# Refining a minibinder against phosphoribosyl-ATP pyrophosphatase

The target is phosphoribosyl-ATP pyrophosphatase from Actinomycetes.

Target sequence: MSIPVTPREVTRVTPVSPSRGAVPGAIPPRRRPVRHVEFPVVKTFEQLYAELAEKAATRPEGSGTVAQLDAGVHAIGKKIVEEAAEVWMAAEYESDEAAAEEISQLLYHLQVMMVARGLTPDDVYRYL

Starting binder: SEAERELEALKAEIKVQREVLKEVVKELKAAAKEEPTQTNRRRFIKGKRALRHMTMMLNGEFSGLSVGDQIFYAKVAIFLFDALMESIAQ

A model of the two together, with the target as the first chain:
């Protein structure tokens, strides 16, 4: 099962939905809201991967991702196992939001491993 | 049996770690309140979760599982405790 790329698959809604073109009768065409209010763009798995790969290349100061890459596969692997256990505990005993947060942390660390090993999302997707 | 002795040894270890963790969670709560960084928030969440898991184990809430499964749960609890303590030491 692949996740649609274009529509954001938001399994949870923000407490306040962004306005949808709720400009009150746009009196002059040139007077528009200061910003265009769209539904918030959530980071996809592919967008996060691109961000992490860029961090690996540019090595910004203070990057936790760079620190993990420098620590190596053993350290990254330990984090993966840790976050998988957090996913399990949250899913068994806590809210959907808690479980989703832990799943997001597991996905992040899986991507750090992918970067460490030179694997792209497509390399992984072919086995789905 | 061997498995039952192993489980009791793990529970004894958890009993000691849980007493430490109760104090650690208080400190993590205070740190997250005083300095609400993502790191401090995450440590507090993980600390509370580890404490709950250990408490459930010691209260017999997993006693309906096979001894082998209880051993697995106990080992996960100890692993998560160690991971949290390692994080705090950084």

All structures and changes in binding described here come from computer prediction, not from laboratory measurement.

## 1. Candidate R49K

Arg49, on the binder's second helix, forms salt bridges with the target's Glu86, Glu94 and Glu102 and rests against Met89. For the R49K variant, predicted affinity falls sharply relative to the starting design, our first incumbent.

The variant has no reliable binding pose, so its contacts cannot be read. Lysine keeps the charge, but probably cannot span several carboxylates as arginine's broad guanidinium group does.

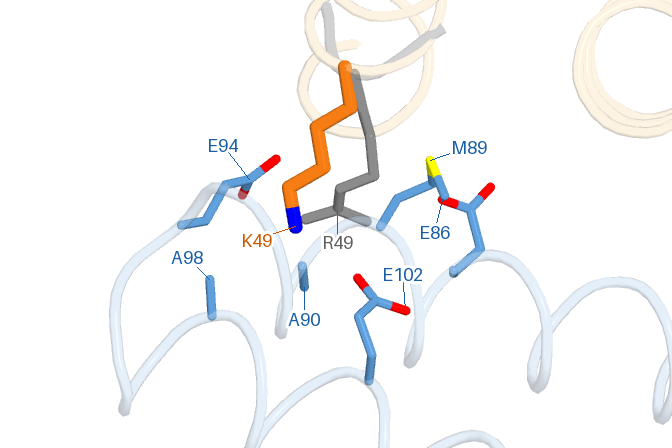
R49K laid onto the earlier pose near target Glu86, Glu94 and Glu102, with the old side chain gray, the new one orange and target residues blue. Dashes in these pictures mark polar contacts in a single prediction; the description keeps to bonds found in a majority of the models.

## 2. Candidate V76D

Val76, on the binder's third helix, lies against the target's Trp88. Carrying V76D, the modelled complex appears less stable than the incumbent.

Asp76 still meets Trp88, and binder Arg52 gains contact with target Tyr93. The likely cost is a carboxylate partly shielded from water by an aromatic ring, with no compensating charge.

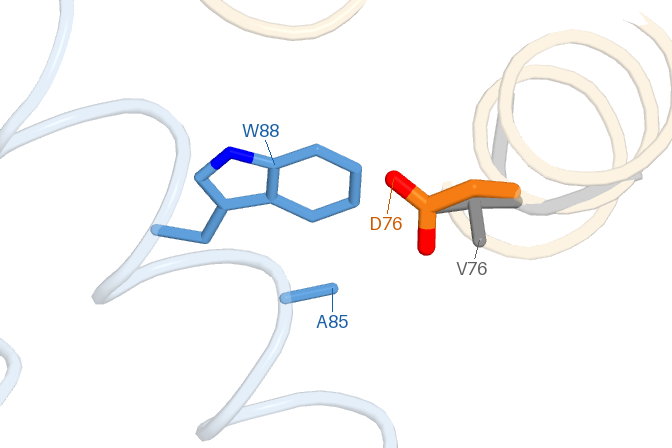
V76D beside target Ala85 and Trp88.

## 3. Candidate R49V

This replacement puts a small, branched hydrocarbon in place of binder Arg49, which bridges three target glutamates. The predicted affinity of R49V comes out behind the incumbent's.

Val49 touches target Met89 and Glu94 but forms no salt bridges. Binder Arg52 picks up Glu94 and binder Tyr73 reaches Met89, apparently without making up the loss.

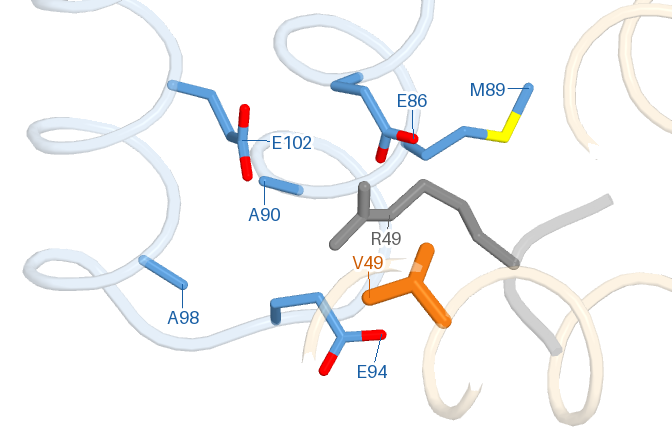
R49V among target Glu86, Met89, Glu94 and Glu102.

## 4. Candidate A77M

Ala77, on the binder's third helix, has no lasting contact with the target. When A77M is introduced, predicted binding improves, and this candidate becomes the incumbent.

Met77 only grazes the target's Met89, but its surroundings change: binder Tyr73 and Leu80 now also meet Met89, and binder His53 reaches target Tyr93. The benefit may be indirect, with the longer side chain helping its neighbours settle around this hydrophobic patch.

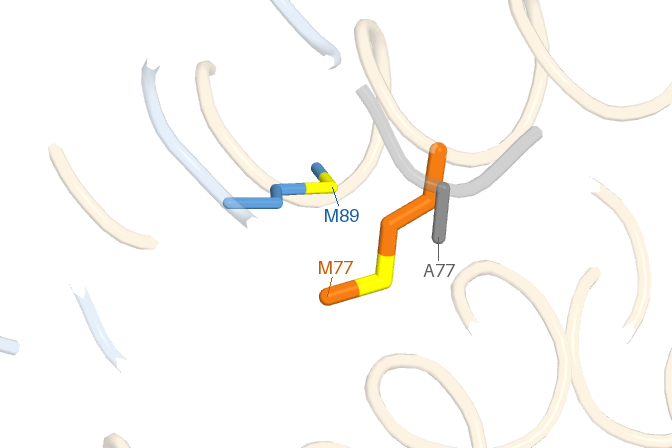
A77M near target Met89.

## 5. Candidate R41Q

Arg41, on the binder's second helix, pairs with the target's Glu101. The expectation from modelling is that R41Q weakens binding.

Gln41 holds no persistent contact with the target. Shorter and neutral, it cannot replace the salt bridge, which suggests that even this single charge pair is worth keeping.

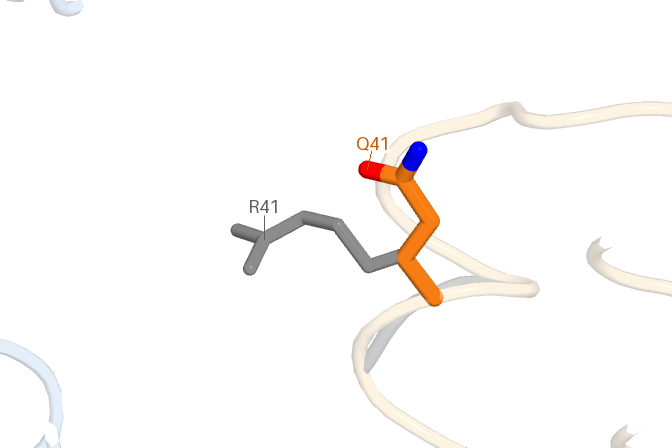
R41Q, with no target residue close enough to be drawn.

## 6. Candidate K46R

Lys46, on the binder's second helix, bridges the target's Glu82 and Glu83 and leans on its Glu86, close to the like charge of its Lys79. The thing to know about K46R is that it weakens the predicted interaction.

Arg46 keeps Glu83 and stays near Lys79, but trades Glu82 for Glu102, which binder Arg42 and Arg49 already engage. Positive charge alone seems insufficient here, and reaching Glu82 may be what matters.

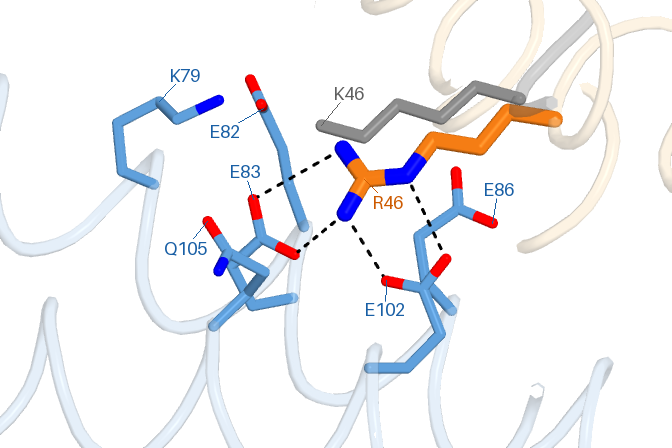
K46R among target Lys79, Glu82, Glu83, Glu86 and Glu102.

## 7. Candidate K46H

Histidine now replaces binder Lys46, the partner of target Glu82 and Glu83. For the K46H variant, computed affinity falls below the incumbent's.

His46 touches target Glu86 and hydrogen-bonds to Glu102. The repulsion from Lys79 disappears, but so do both salt bridges, as suits a shorter, mostly neutral side chain. Both replacements at this position lose Glu82, which supports the value of that pairing.

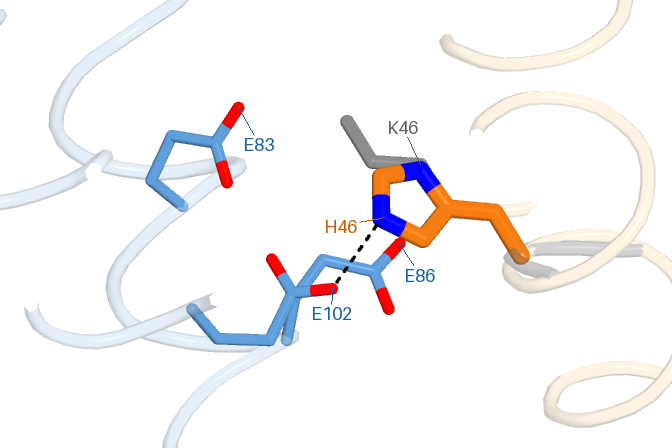
K46H near target Glu83, Glu86 and Glu102.

## 8. Candidate Y73R

Tyr73, on the binder's third helix, sits against the target's Trp88 and Met89. Carrying Y73R, the modelled complex appears far more stable, and it becomes the incumbent, with A77M retained.

Arg73 keeps the Trp88 contact and adds a salt bridge to target Glu92. Arginine probably suits this spot because it can lie along an aromatic ring while delivering charge to a nearby carboxylate. Binder His53 also gains a hydrogen bond to the Met89 backbone, while binder Arg52 loses its bond to the Tyr93 backbone, and both position 73 and Leu80 let go of Met89.

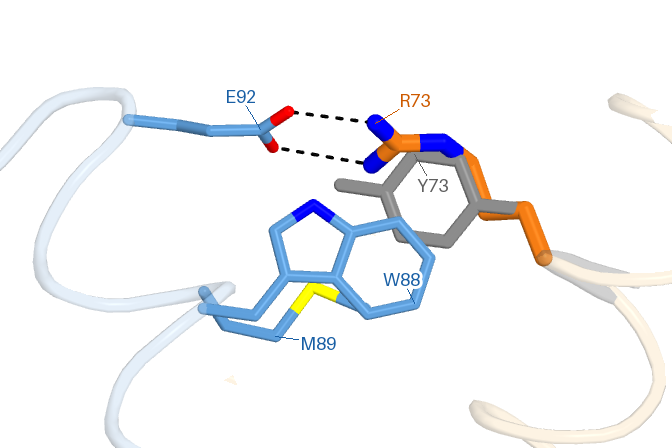
Y73R beside target Trp88, Met89 and Glu92.

## 9. Candidate H53Q

His53, on the binder's second helix, touches target Met89 and Tyr93 and hydrogen-bonds to the Met89 backbone. The predicted affinity of H53Q comes out about even with the incumbent's, so His53 stays.

Gln53 retains only the packing against Met89. Binder Arg52 loses Tyr93, while binder Val76 gains Met89. The backbone hydrogen bond therefore seems dispensable.

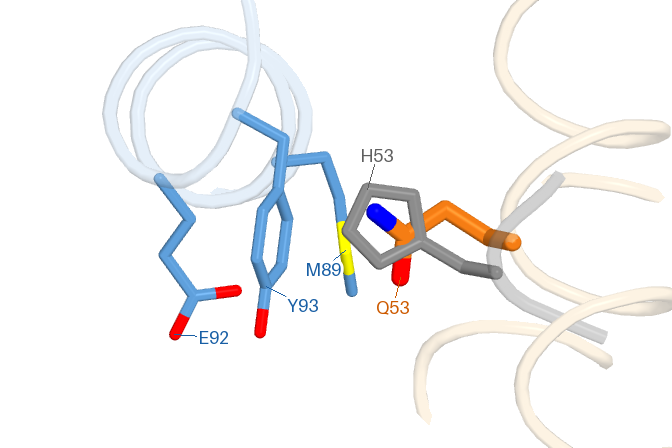
H53Q near target Met89, Glu92 and Tyr93.

## 10. Candidate F79Y

Phe79, on the binder's third helix, covers the target's Val81 and Glu82. When F79Y is introduced, predicted binding is essentially unchanged, and the incumbent stands.

Tyr79 preserves both contacts and adds a hydrogen bond to the backbone of target Lys78. That bond may merely repay the hydroxyl's lost contact with water, leaving the ring to do the work.

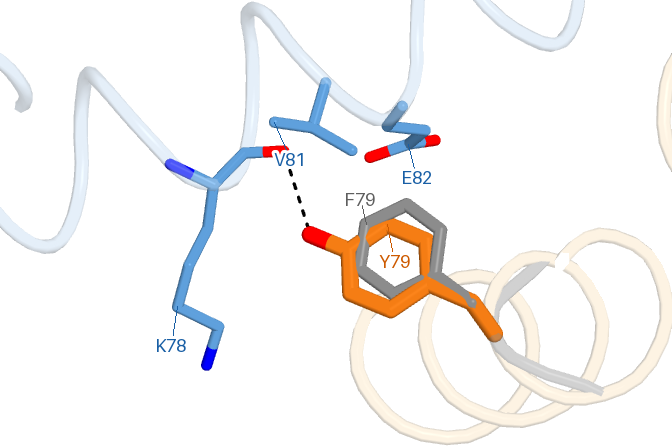
F79Y beside target Lys78, Val81 and Glu82.

## 11. Candidate F79K

Here a flexible, charged chain replaces the binder's Phe79 ring over target Val81 and Glu82. The modelled effect of F79K is weaker binding.

Lys79 of the binder finds no stable partner, even with Glu82 nearby, and binder Lys46 loses its own bridge to that glutamate. Together with the tyrosine result, this suggests that the spot favors an aromatic surface over added charge.

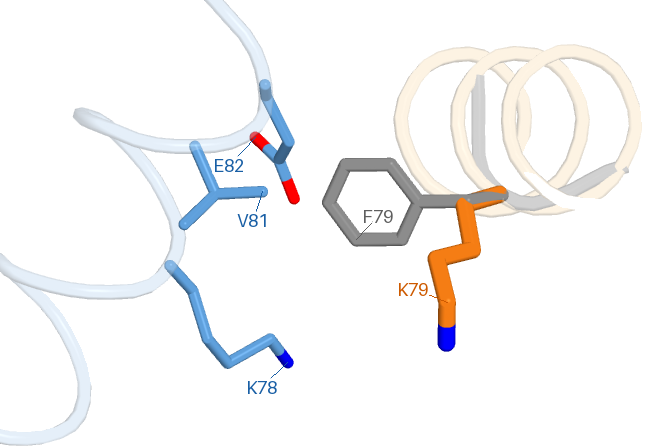
F79K near target Lys78, Val81 and Glu82.

## 12. Candidate R42H

Arg42, on the binder's second helix, forms salt bridges with target Glu83, Glu101 and Glu102 and touches Gln105. The point to take from R42H is that it weakens the computed interaction.

His42 only brushes Glu101 and Gln105. It likely lacks both the reach and the dependable charge needed to engage this acidic cluster.

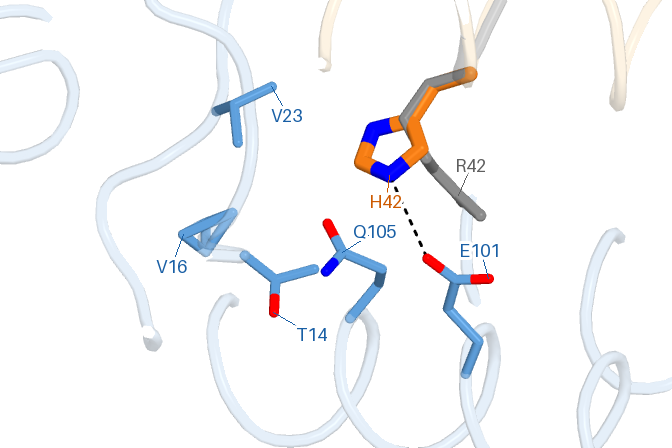
R42H near target Glu101 and Gln105, with Thr14, Val16 and Val23 also drawn.

## 13. Candidate E86D

The binder's own Glu86, on its third helix, pairs with the target's Lys78. For the E86D variant, predicted affinity stays about level, and the incumbent is kept.

Asp86, one carbon shorter, no longer maintains contact with the target. The salt bridge apparently contributes little, perhaps because water competes well for both charges.

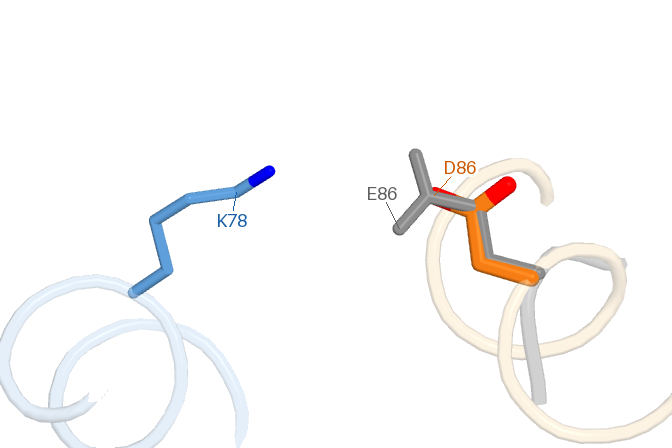
E86D near target Lys78.

## 14. Candidate E86Q

This replacement keeps the length of binder Glu86 but removes the charge that pairs with target Lys78. Carrying E86Q, the modelled complex appears about as stable as the incumbent, which remains in place.

Gln86 makes only glancing contact with Lys78. Two different ways of breaking this bridge now point to its being optional.

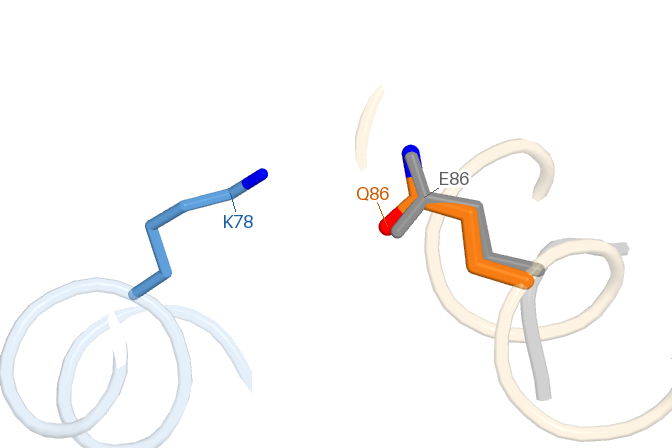
E86Q near target Lys78.

## 15. Candidate V76I

Isoleucine adds one carbon to binder Val76, which rests on target Trp88. The computed affinity of V76I comes out roughly even with the incumbent's, so valine stays.

Ile76 meets the same tryptophan, while the bridge from binder Glu86 to target Lys78 lapses. Set beside the aspartate result, this suggests that nonpolar character matters here and a little extra bulk does not.

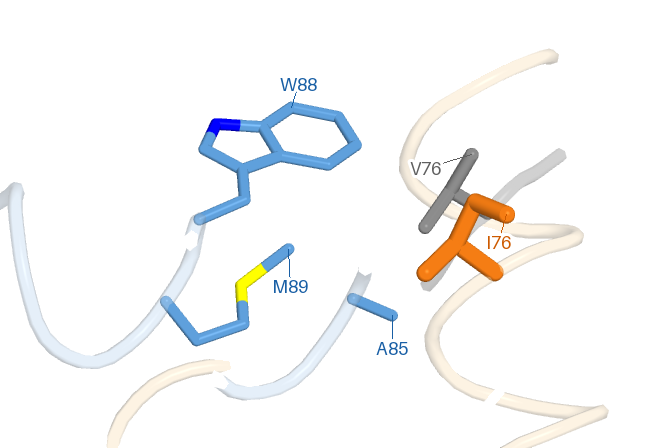
V76I beside target Ala85, Trp88 and Met89.

## 16. Candidate R52M

In the incumbent, Arg52 on the binder's second helix simply lies against target Tyr93. When R52M is introduced, predicted binding hardly changes, and the replacement is not carried forward.

Met52 makes the same contact. This arginine probably serves mainly as a long side chain to lean on the ring, a role methionine can fill without charge.

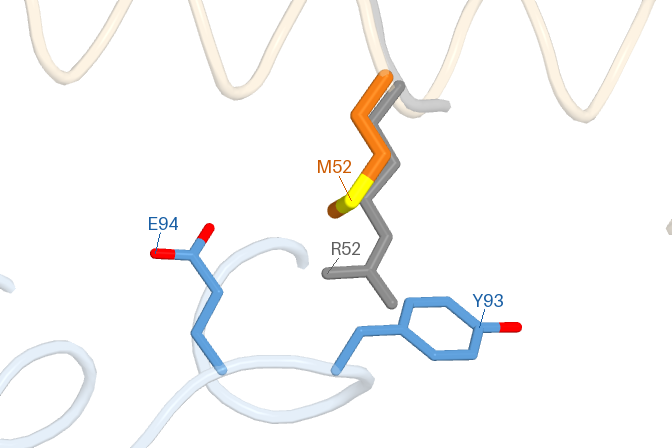
R52M near target Tyr93 and Glu94.

## 17. Candidate F62W

Phe62, in a binder loop, makes only light contact with target Tyr93. The prediction is that F62W leaves binding about the same, so the incumbent holds.

Trp62 skims target Glu92 and Tyr93 without settling against either. The loop may sit too far out for a larger ring to help.

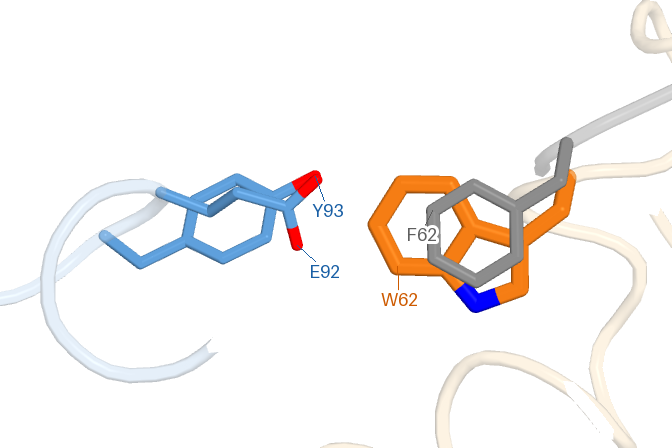
F62W near target Glu92 and Tyr93.

## 18. Candidate R49A

Binder Arg49 still bridges target Glu86, Glu94 and Glu102, and now touches Ala90 as well as Met89. The thing to know about R49A is that it greatly weakens the predicted interaction.

Ala49 touches only Glu94. Binder Arg52 and His53 both turn to that glutamate, and His53 gives up its bond to the Met89 backbone. With lysine, valine and alanine all falling short, the site seems to need arginine's combination of reach, charge and multiple hydrogen-bond donors.

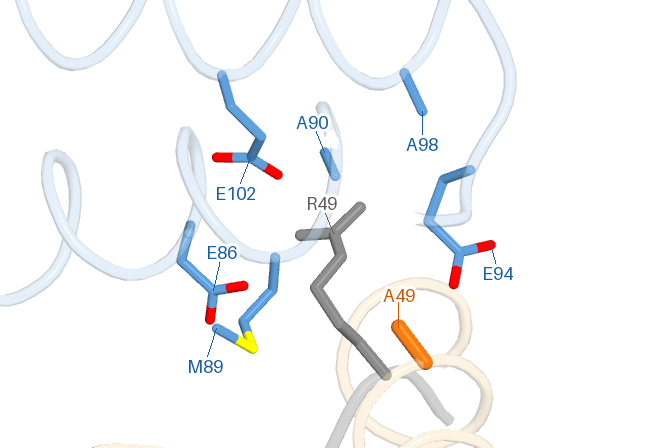
R49A among target Glu86, Met89, Ala90, Glu94 and Glu102.

## What this target wants from a binder

The best design carries Y73R/A77M. It has a confidently modelled interface and is predicted to bind far better than the starting binder.

Final binder: SEAERELEALKAEIKVQREVLKEVVKELKAAAKEEPTQTNRRRFIKGKRALRHMTMMLNGEFSGLSVGDQIFRAKVMIFLFDALMESIAQ

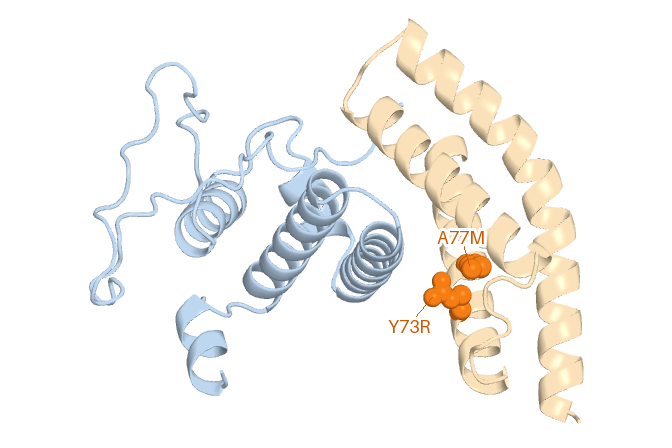
The final complex, with the target pale blue, the binder pale orange and the side chains that differ from the start as orange spheres.

The predictions favor precisely placed positive charges along the binder's second helix, facing the target's glutamates: Arg41 for Glu101, Arg42 for Glu83, Glu101 and Glu102, Lys46 for Glu82 and Glu83, and above all Arg49 for Glu86, Glu94 and Glu102.

On the third helix, they favor arginine at 73 to join target Trp88 and Glu92, valine or isoleucine at 76 against Trp88, and an aromatic ring at 79 over Val81 and Glu82. Methionine at 77 is favored over alanine, although it keeps no firm target contact in the final design. Binder positions 52, 53, 62 and 86 tolerate the replacements tried, without a predicted gain.

The predictions argue against removing charge from positions 41, 42, 46 and 49, against interchanging lysine and arginine at 46 or 49, and against putting aspartate at 76 or lysine at 79, where nonpolar packing appears to serve better.